# Editing a minibinder against a DUF5663 domain-containing protein

The target is a DUF5663 domain-containing protein from Mycobacteriaceae.

Target sequence: MLELDDAFLADVGLAELPATEKKSLLKHLDEELELRVGAALSDSLRDEQLREFESIINRDYETIVDWLEANAPEYRSDKIYQRMAASFVRVPEADLVCEYVSTKWLDVNCPDYKAVVARIFAELMVELHSDAPKLLGKLRS

Starting binder sequence: MSVKEKLASFFKSIREAEKLAEELYKELKESGYEDYVEFFERHQEKYGNLPAVEQIRIYIALLALAESE

All structures and effects on binding described here are computed predictions, not laboratory measurements.

## Trial 1: Positions 6, 11 and 53

Asparagine in place of Lys6 and tyrosine in place of Phe11 on the binder's first helix, with arginine in place of Val53 on its third, are predicted to be tolerated. Position 6 trades a salt bridge with target Glu54 for packing against Ile57. Tyr11 keeps the target's Val37, Tyr113 and Val117 but loses Leu41, while Arg53 rests against target Glu99 as valine does, without pairing charges. The starting design remains the running best.

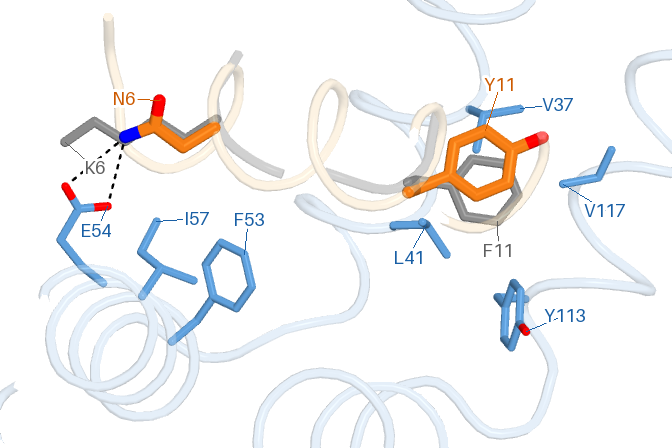
Tyrosine in place of Phe11 and asparagine in place of Lys6, with old side chains gray, new ones orange, and target residues including Leu41, Glu54 and Tyr113 blue. The close-ups each come from a single predicted structure, whose polar contacts are dashed; the text follows the consensus of the predictions, so the two can differ.

## Trial 2: Positions 18, 63 and 67

The binder takes lysine in place of Glu18, phenylalanine in place of Leu63 and alanine in place of Glu67, a set predicted to be harmless. On helix 3, the larger Phe63 reaches target Met84, which binder Tyr59 gives up, and Ala67 cannot keep the salt bridge to target Arg83. Helix 1 loses Glu18's hydrogen bond to target Tyr113. Those polar links appear dispensable here, but the edits are not kept.

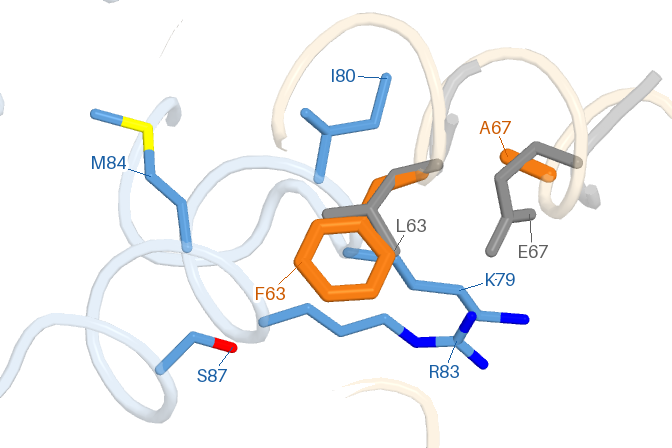
Phenylalanine in place of Leu63 and alanine in place of Glu67, with target Ile80, Arg83 and Met84.

## Trial 3: Positions 3, 4 and 7

With proline in place of Val3, threonine in place of Lys4 and lysine in place of Leu7, predicted binding is about unchanged. Positions 3 and 4, at the start of helix 1, lose their hold on the target. Lys7 still lies against target Phe53 and takes over binder Lys6's salt bridge to target Glu54, which may compensate. The running best stays the same.

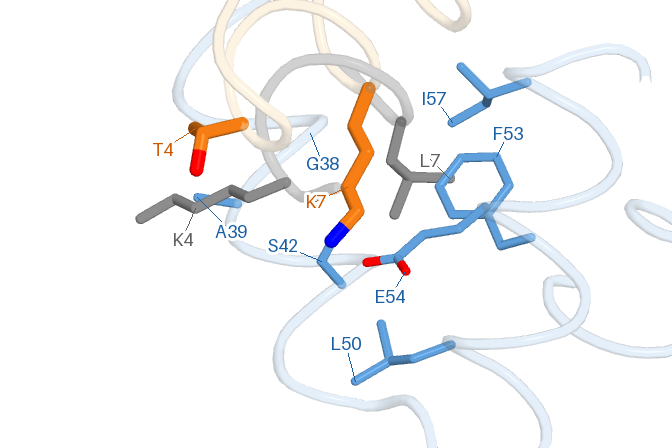
Lysine in place of Leu7 and threonine in place of Lys4, with target Ser42, Phe53 and Glu54.

## Trial 4: Positions 10, 36 and 56

Tyrosine in place of Phe10, asparagine in place of Tyr36 and alanine in place of Ile56, one edit per helix, are predicted to be damaging. Tyr10 hydrogen-bonds to the backbone of target Ser102 and Thr103 but leaves Ile57. Ala56 keeps target Phe88 and gains Met84 while losing Val91, Leu96 and Glu99. Position 36 only grazes target Arg83 either way. Lost nonpolar packing may outweigh the new hydrogen bonding, and the set is dropped.

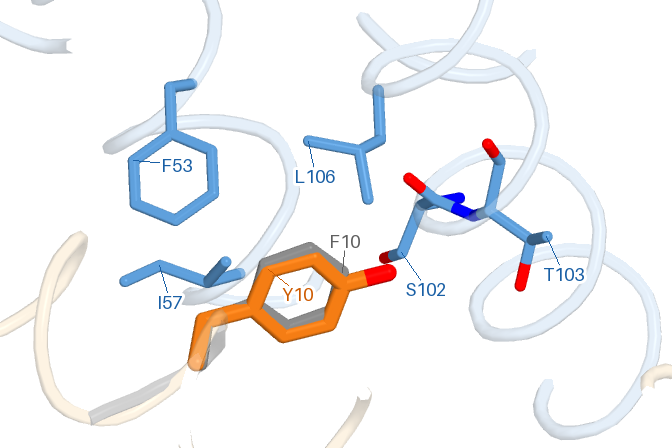
Tyrosine in place of Phe10, with target Ile57, Ser102 and Thr103.

## Trial 5: Positions 11, 59 and 63

Combining tyrosine in place of Phe11, valine in place of Tyr59 and alanine in place of Leu63 is predicted to destabilize the complex severely. The variant has no reliable placement on the target and is discarded. In the running best, Tyr59 and Leu63 together cover target Ile80, Arg83, Met84, Ser87 and Phe88. Since Tyr11 is tolerated in trial 1, shrinking both helix 3 residues at once is a plausible cause.

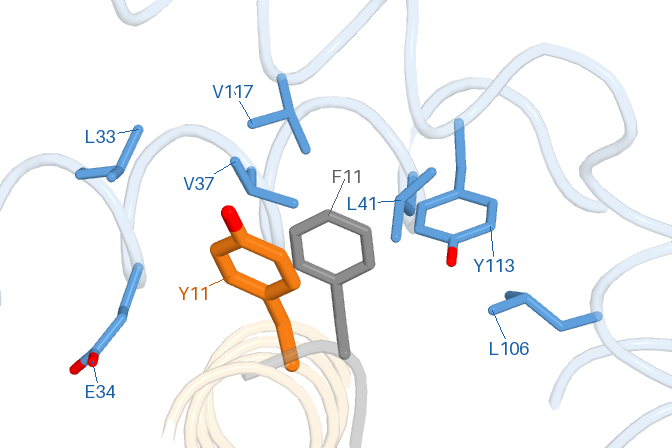
Tyrosine in place of Phe11, with target Val37, Leu41 and Tyr113.

## Trial 6: Positions 14 and 22

Threonine in place of Ile14 and asparagine in place of Glu22, both on helix 1, are predicted to be tolerated. The smaller, more polar Thr14 merely brushes target Leu106, where isoleucine packs, and Asn22 loses a faint contact with target Met1. Neither position seems decisive, and neither edit is carried forward.

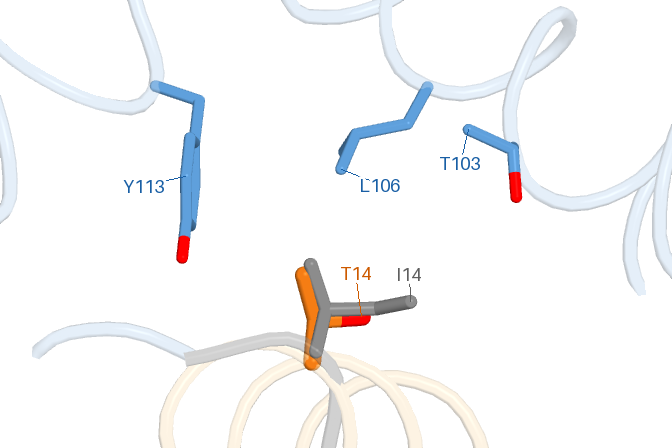
Threonine in place of Ile14, with target Thr103, Leu106 and Tyr113.

## Trial 7: Positions 8 and 53

With glutamine in place of Ala8 and serine in place of Val53, the binder is predicted to bind more tightly. Alanine hardly reaches the target from helix 1, whereas Gln8 lies over target Gly38 and hydrogen-bonds to Ser42. Ser53 preserves the contact with target Glu99. Elsewhere, binder Arg15 gains a salt bridge to target Glu34, though binder Phe11 loses some packing. Glutamine's reach is a possible explanation, but neither edit is tested alone. Both enter the running best.

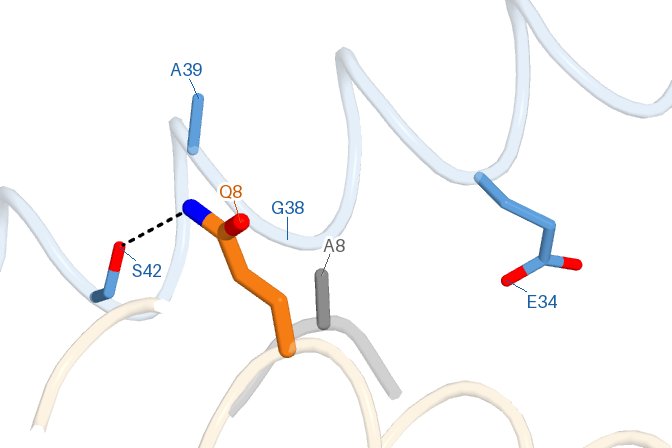
Glutamine in place of Ala8, with target Glu34, Gly38 and Ser42.

## Trial 8: Positions 55, 56 and 57

On helix 3, tryptophan in place of Gln55, leucine in place of Ile56 and lysine in place of Arg57 are predicted to be very harmful. The original residues pack against target Phe88, Leu96 and Glu99, with Arg57 forming a salt bridge to that glutamate. Added bulk, altered branching or shorter reach could spoil this fit, but no dependable bound structure emerges to show which. The edits are dropped.

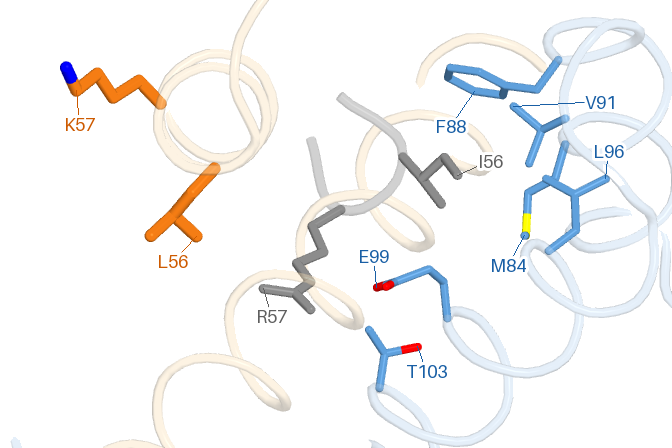
Leucine in place of Ile56 and lysine in place of Arg57, overlaid on the earlier design's pose with target Phe88, Leu96 and Glu99.

## Trial 9: Position 60

Valine in place of Ile60 is predicted to be harmless. This helix 3 side chain loses a carbon but stays branched and nonpolar, keeping target Met84 and also touching Ile80. The site seems to accept either residue, and the running best retains isoleucine.

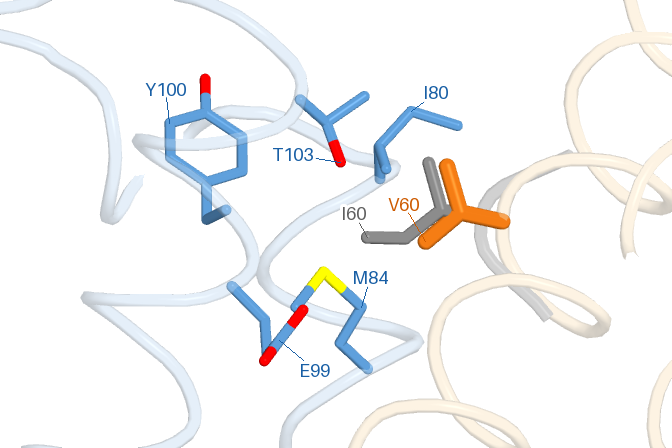
Valine in place of Ile60, with target Ile80, Met84 and Thr103.

## Trial 10: Positions 8, 35 and 41

Valine in place of Gln8, asparagine in place of Asp35 and aspartate in place of Glu41 are predicted to be neutral. Val8 still covers target Gly38 but cannot hydrogen-bond to Ser42, suggesting that filling this space matters more than that bond. Loop residue 35 and helix 2 residue 41 lose only marginal contacts. Nothing is carried forward.

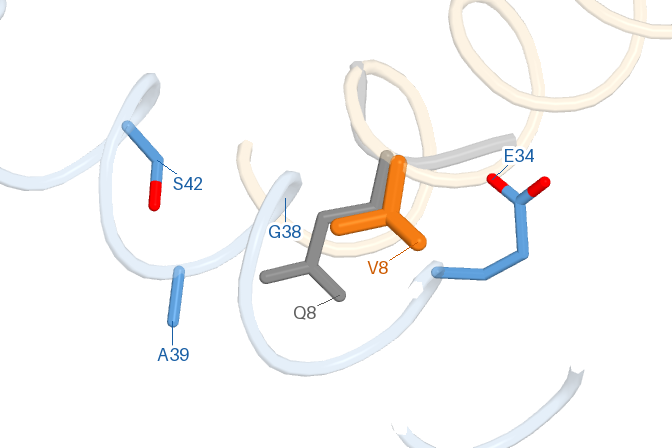
Valine in place of Gln8, with target Gly38, Ala39 and Ser42.

## Trial 11: Positions 60 and 67

Given glutamine in place of Ile60 and arginine in place of Glu67, the binder is predicted to bind far more weakly. In the running best, these helix 3 residues touch target Met84 and Ile80, respectively. A polar amide against methionine, or a positive charge near target Arg83, could be costly, although the variant's position is too uncertain to tell. Both edits are set aside.

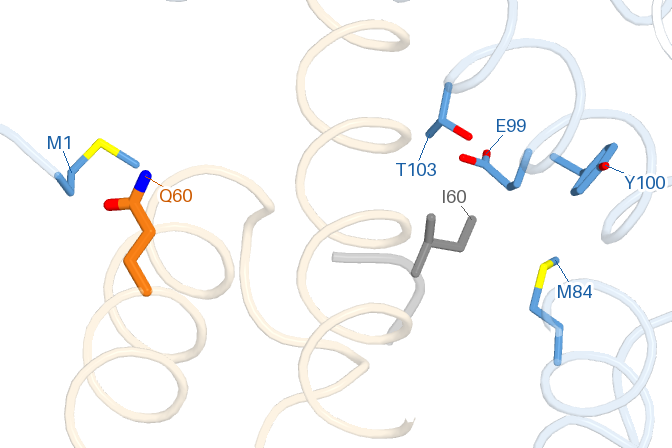
Glutamine in place of Ile60, overlaid on the earlier design's pose with target Met84, Tyr100 and Thr103.

## Trial 12: Position 7

Threonine in place of Leu7 is predicted to be harmful. Leucine extends from helix 1 to target Ser42, Phe53 and Trp105, while threonine keeps only Phe53. It is probably too short for this largely nonpolar site, and new salt bridges from binder Lys19 to target Asp30 and Glu34 do not make up the difference. The edit is not kept.

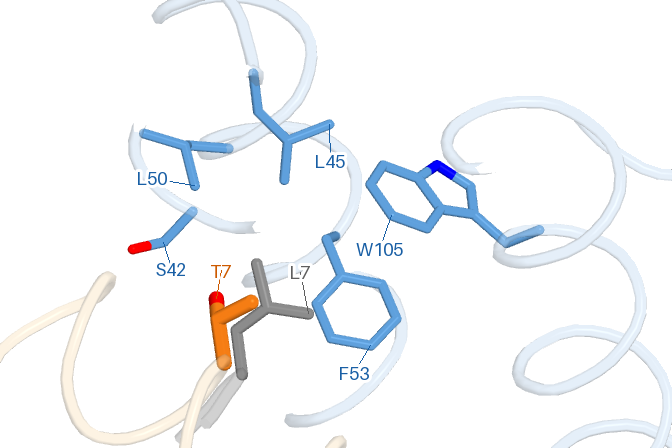
Threonine in place of Leu7, with target Ser42, Phe53 and Trp105.

## Trial 13: Positions 3 and 59

Tryptophan in place of Val3 and valine in place of Tyr59 are predicted to be tolerated. Trp3 loses target Leu50 and Glu54, and Val59 keeps only target Phe88 from tyrosine's broad footprint. The contacts do not clearly explain why this costs so little, though helix 1 gains some packing elsewhere. Val59 alone therefore seems unlikely to account for trial 5. The running best is unchanged.

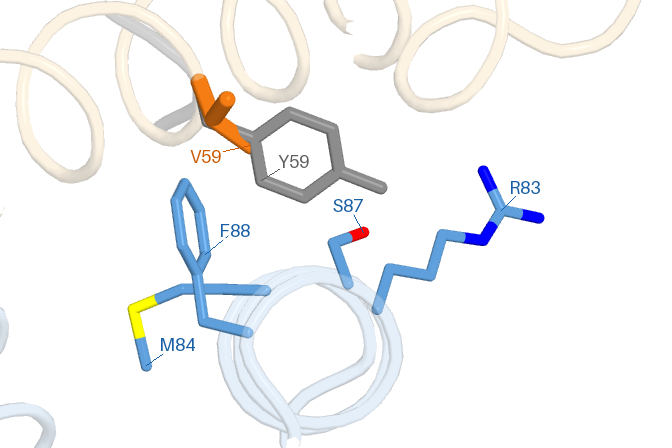
Valine in place of Tyr59, with target Arg83, Met84, Ser87 and Phe88.

## Trial 14: Position 63

Aspartate in place of Leu63 on helix 3 is predicted to stabilize the complex. Leucine simply rests against target Ile80 and Arg83, whereas aspartate keeps the Ile80 contact and forms a salt bridge with the arginine. Binder Tyr36 also gains a hydrogen bond to target Arg83. Matching that positive charge likely explains the benefit of this lone edit, which joins the running best.

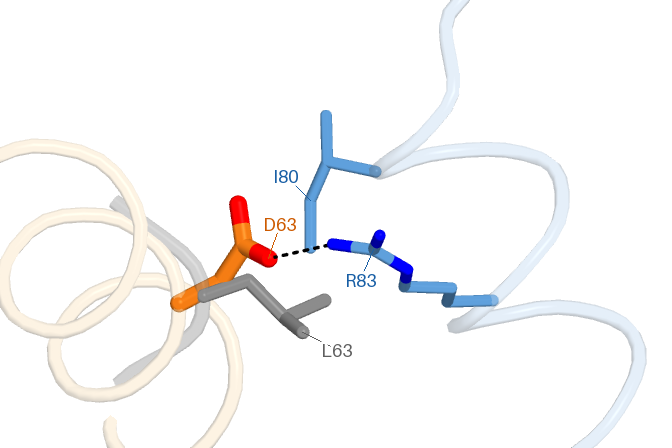
Aspartate in place of Leu63, with target Ile80 and Arg83.

## Trial 15: Positions 3, 12 and 57

Together, asparagine in place of Val3, asparagine in place of Lys12 and tyrosine in place of Arg57 are predicted to be highly damaging. On helix 1, Asn3 hydrogen-bonds to target Glu54 but loses Leu50, and Asn12 still touches target Glu34. On helix 3, Tyr57 exchanges the salt bridge with target Glu99 for packing and backbone hydrogen bonds at Ser102 and Thr103. This trial alone cannot separate the effects, and all three edits are dropped.

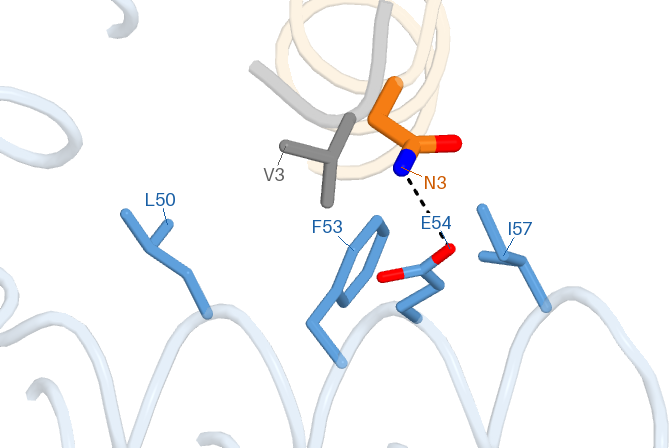
Asparagine in place of Val3, with target Leu50, Phe53 and Glu54.

## Trial 16: Position 57

By itself, tyrosine in place of Arg57 is predicted to destabilize the complex greatly. Tyr57 hydrogen-bonds to target Ser102 and touches Thr103, but these neutral contacts apparently cannot replace the charge pairing with target Glu99. This edit could be enough to explain trial 15. Arginine stays in the running best.

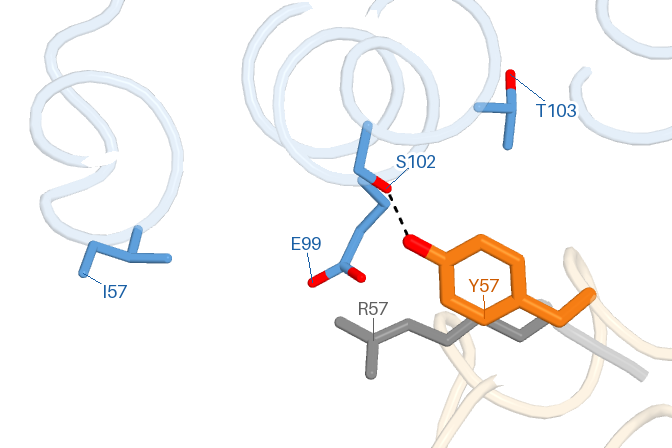
Tyrosine in place of Arg57, with target Glu99, Ser102 and Thr103.

## Trial 17: Positions 11, 19 and 26

Helix 1 receives asparagine in place of Phe11, glutamate in place of Lys19 and arginine in place of Lys26, and the variant is predicted to bind more weakly. Asn11 keeps target Leu41 but loses Leu106 and Cys110. The charge reversal at 19 removes a salt bridge to target Asp30, while position 26 has no lasting contact in either form. Lost aromatic packing and lost charge pairing may both contribute, and the set is discarded.

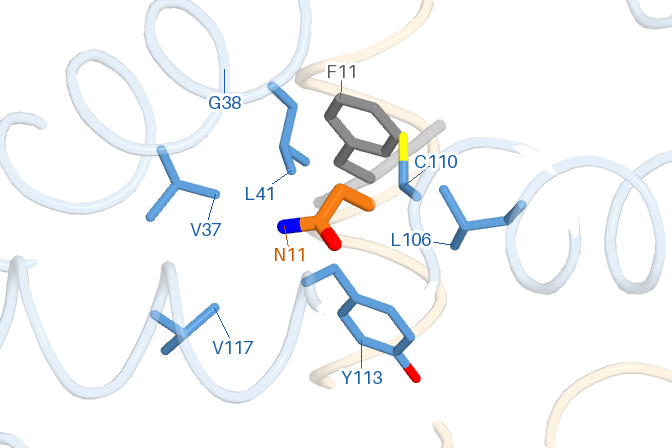
Asparagine in place of Phe11, with target Leu41, Leu106 and Cys110.

## Trial 18: Positions 7, 41 and 67

Phenylalanine in place of Leu7, lysine in place of Glu41 and aspartate in place of Glu67 are predicted to be advantageous. Phe7 retains target Ser42, Phe53 and Trp105 and adds Leu41, Leu45 and Leu106. Binder position 41 remains out of steady contact, and the shorter Asp67 gives up a salt bridge to target Arg83. Fuller packing by the ring is the likeliest reason, although that edit is not isolated. All three enter the running best.

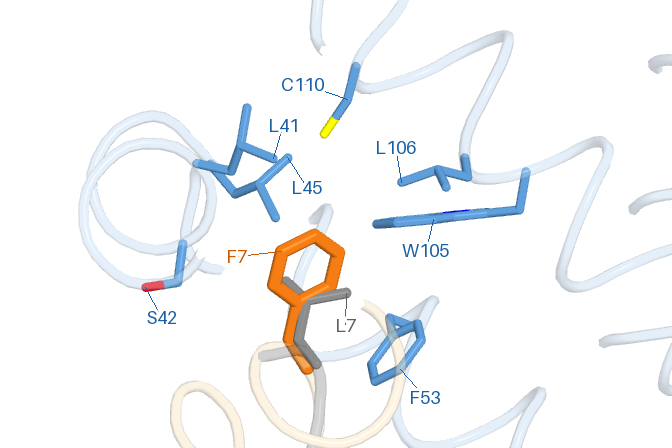
Phenylalanine in place of Leu7, with target Leu41, Leu45, Phe53, Trp105 and Leu106.

## What the predictions favor for this target

Overall best design: MSVKEKFQSFFKSIREAEKLAEELYKELKESGYEDYVEFFKRHQEKYGNLPASEQIRIYIALDALADSE

This binder carries Phe7, Gln8, Lys41, Ser53, Asp63 and Asp67, and is predicted to bind far more tightly than the starting design.

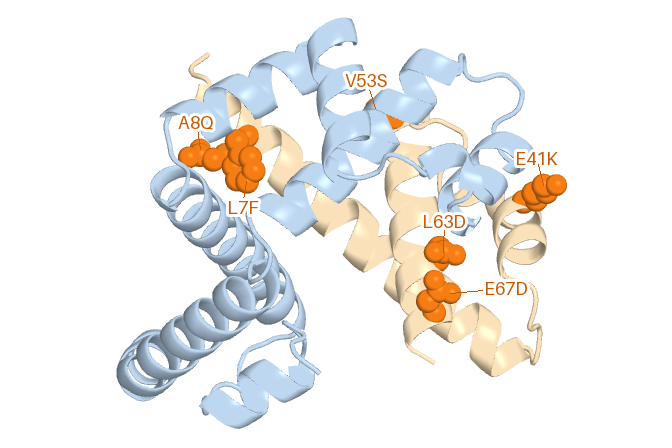
The whole final complex, with the target pale blue, the binder pale orange and side chains that differ from the start as orange spheres.

On binder helix 1, the predictions favor large nonpolar side chains at 7, 10 and 11, facing the target surface around Leu41, Phe53, Trp105 and Leu106. Position 8 appears to suit a residue that reaches target Gly38, whether glutamine or valine. Farther along, binder Arg15 and Lys19 complement the target's acidic Glu34 and Asp30.

On helix 3, the clearest preferences are for matched charges: arginine at 57 opposite target Glu99, and aspartate at 63 opposite target Arg83. Branched nonpolar residues at 56 and 60 cover target Phe88, Leu96 and Met84. Binder positions 3, 14, 18 and 53 appear more forgiving.

The predictions argue against threonine at 7 and tyrosine at 57, each harmful alone. With less certainty, because the edits come in groups, they also discourage polar amides at 11 or 60, alanine at 56, reshaping 55 to 57 together, and shrinking 59 and 63 at once. Extra hydrogen bonds to target Ser102 and Thr103 appear to be a poor trade for nonpolar packing or the salt bridge to target Glu99.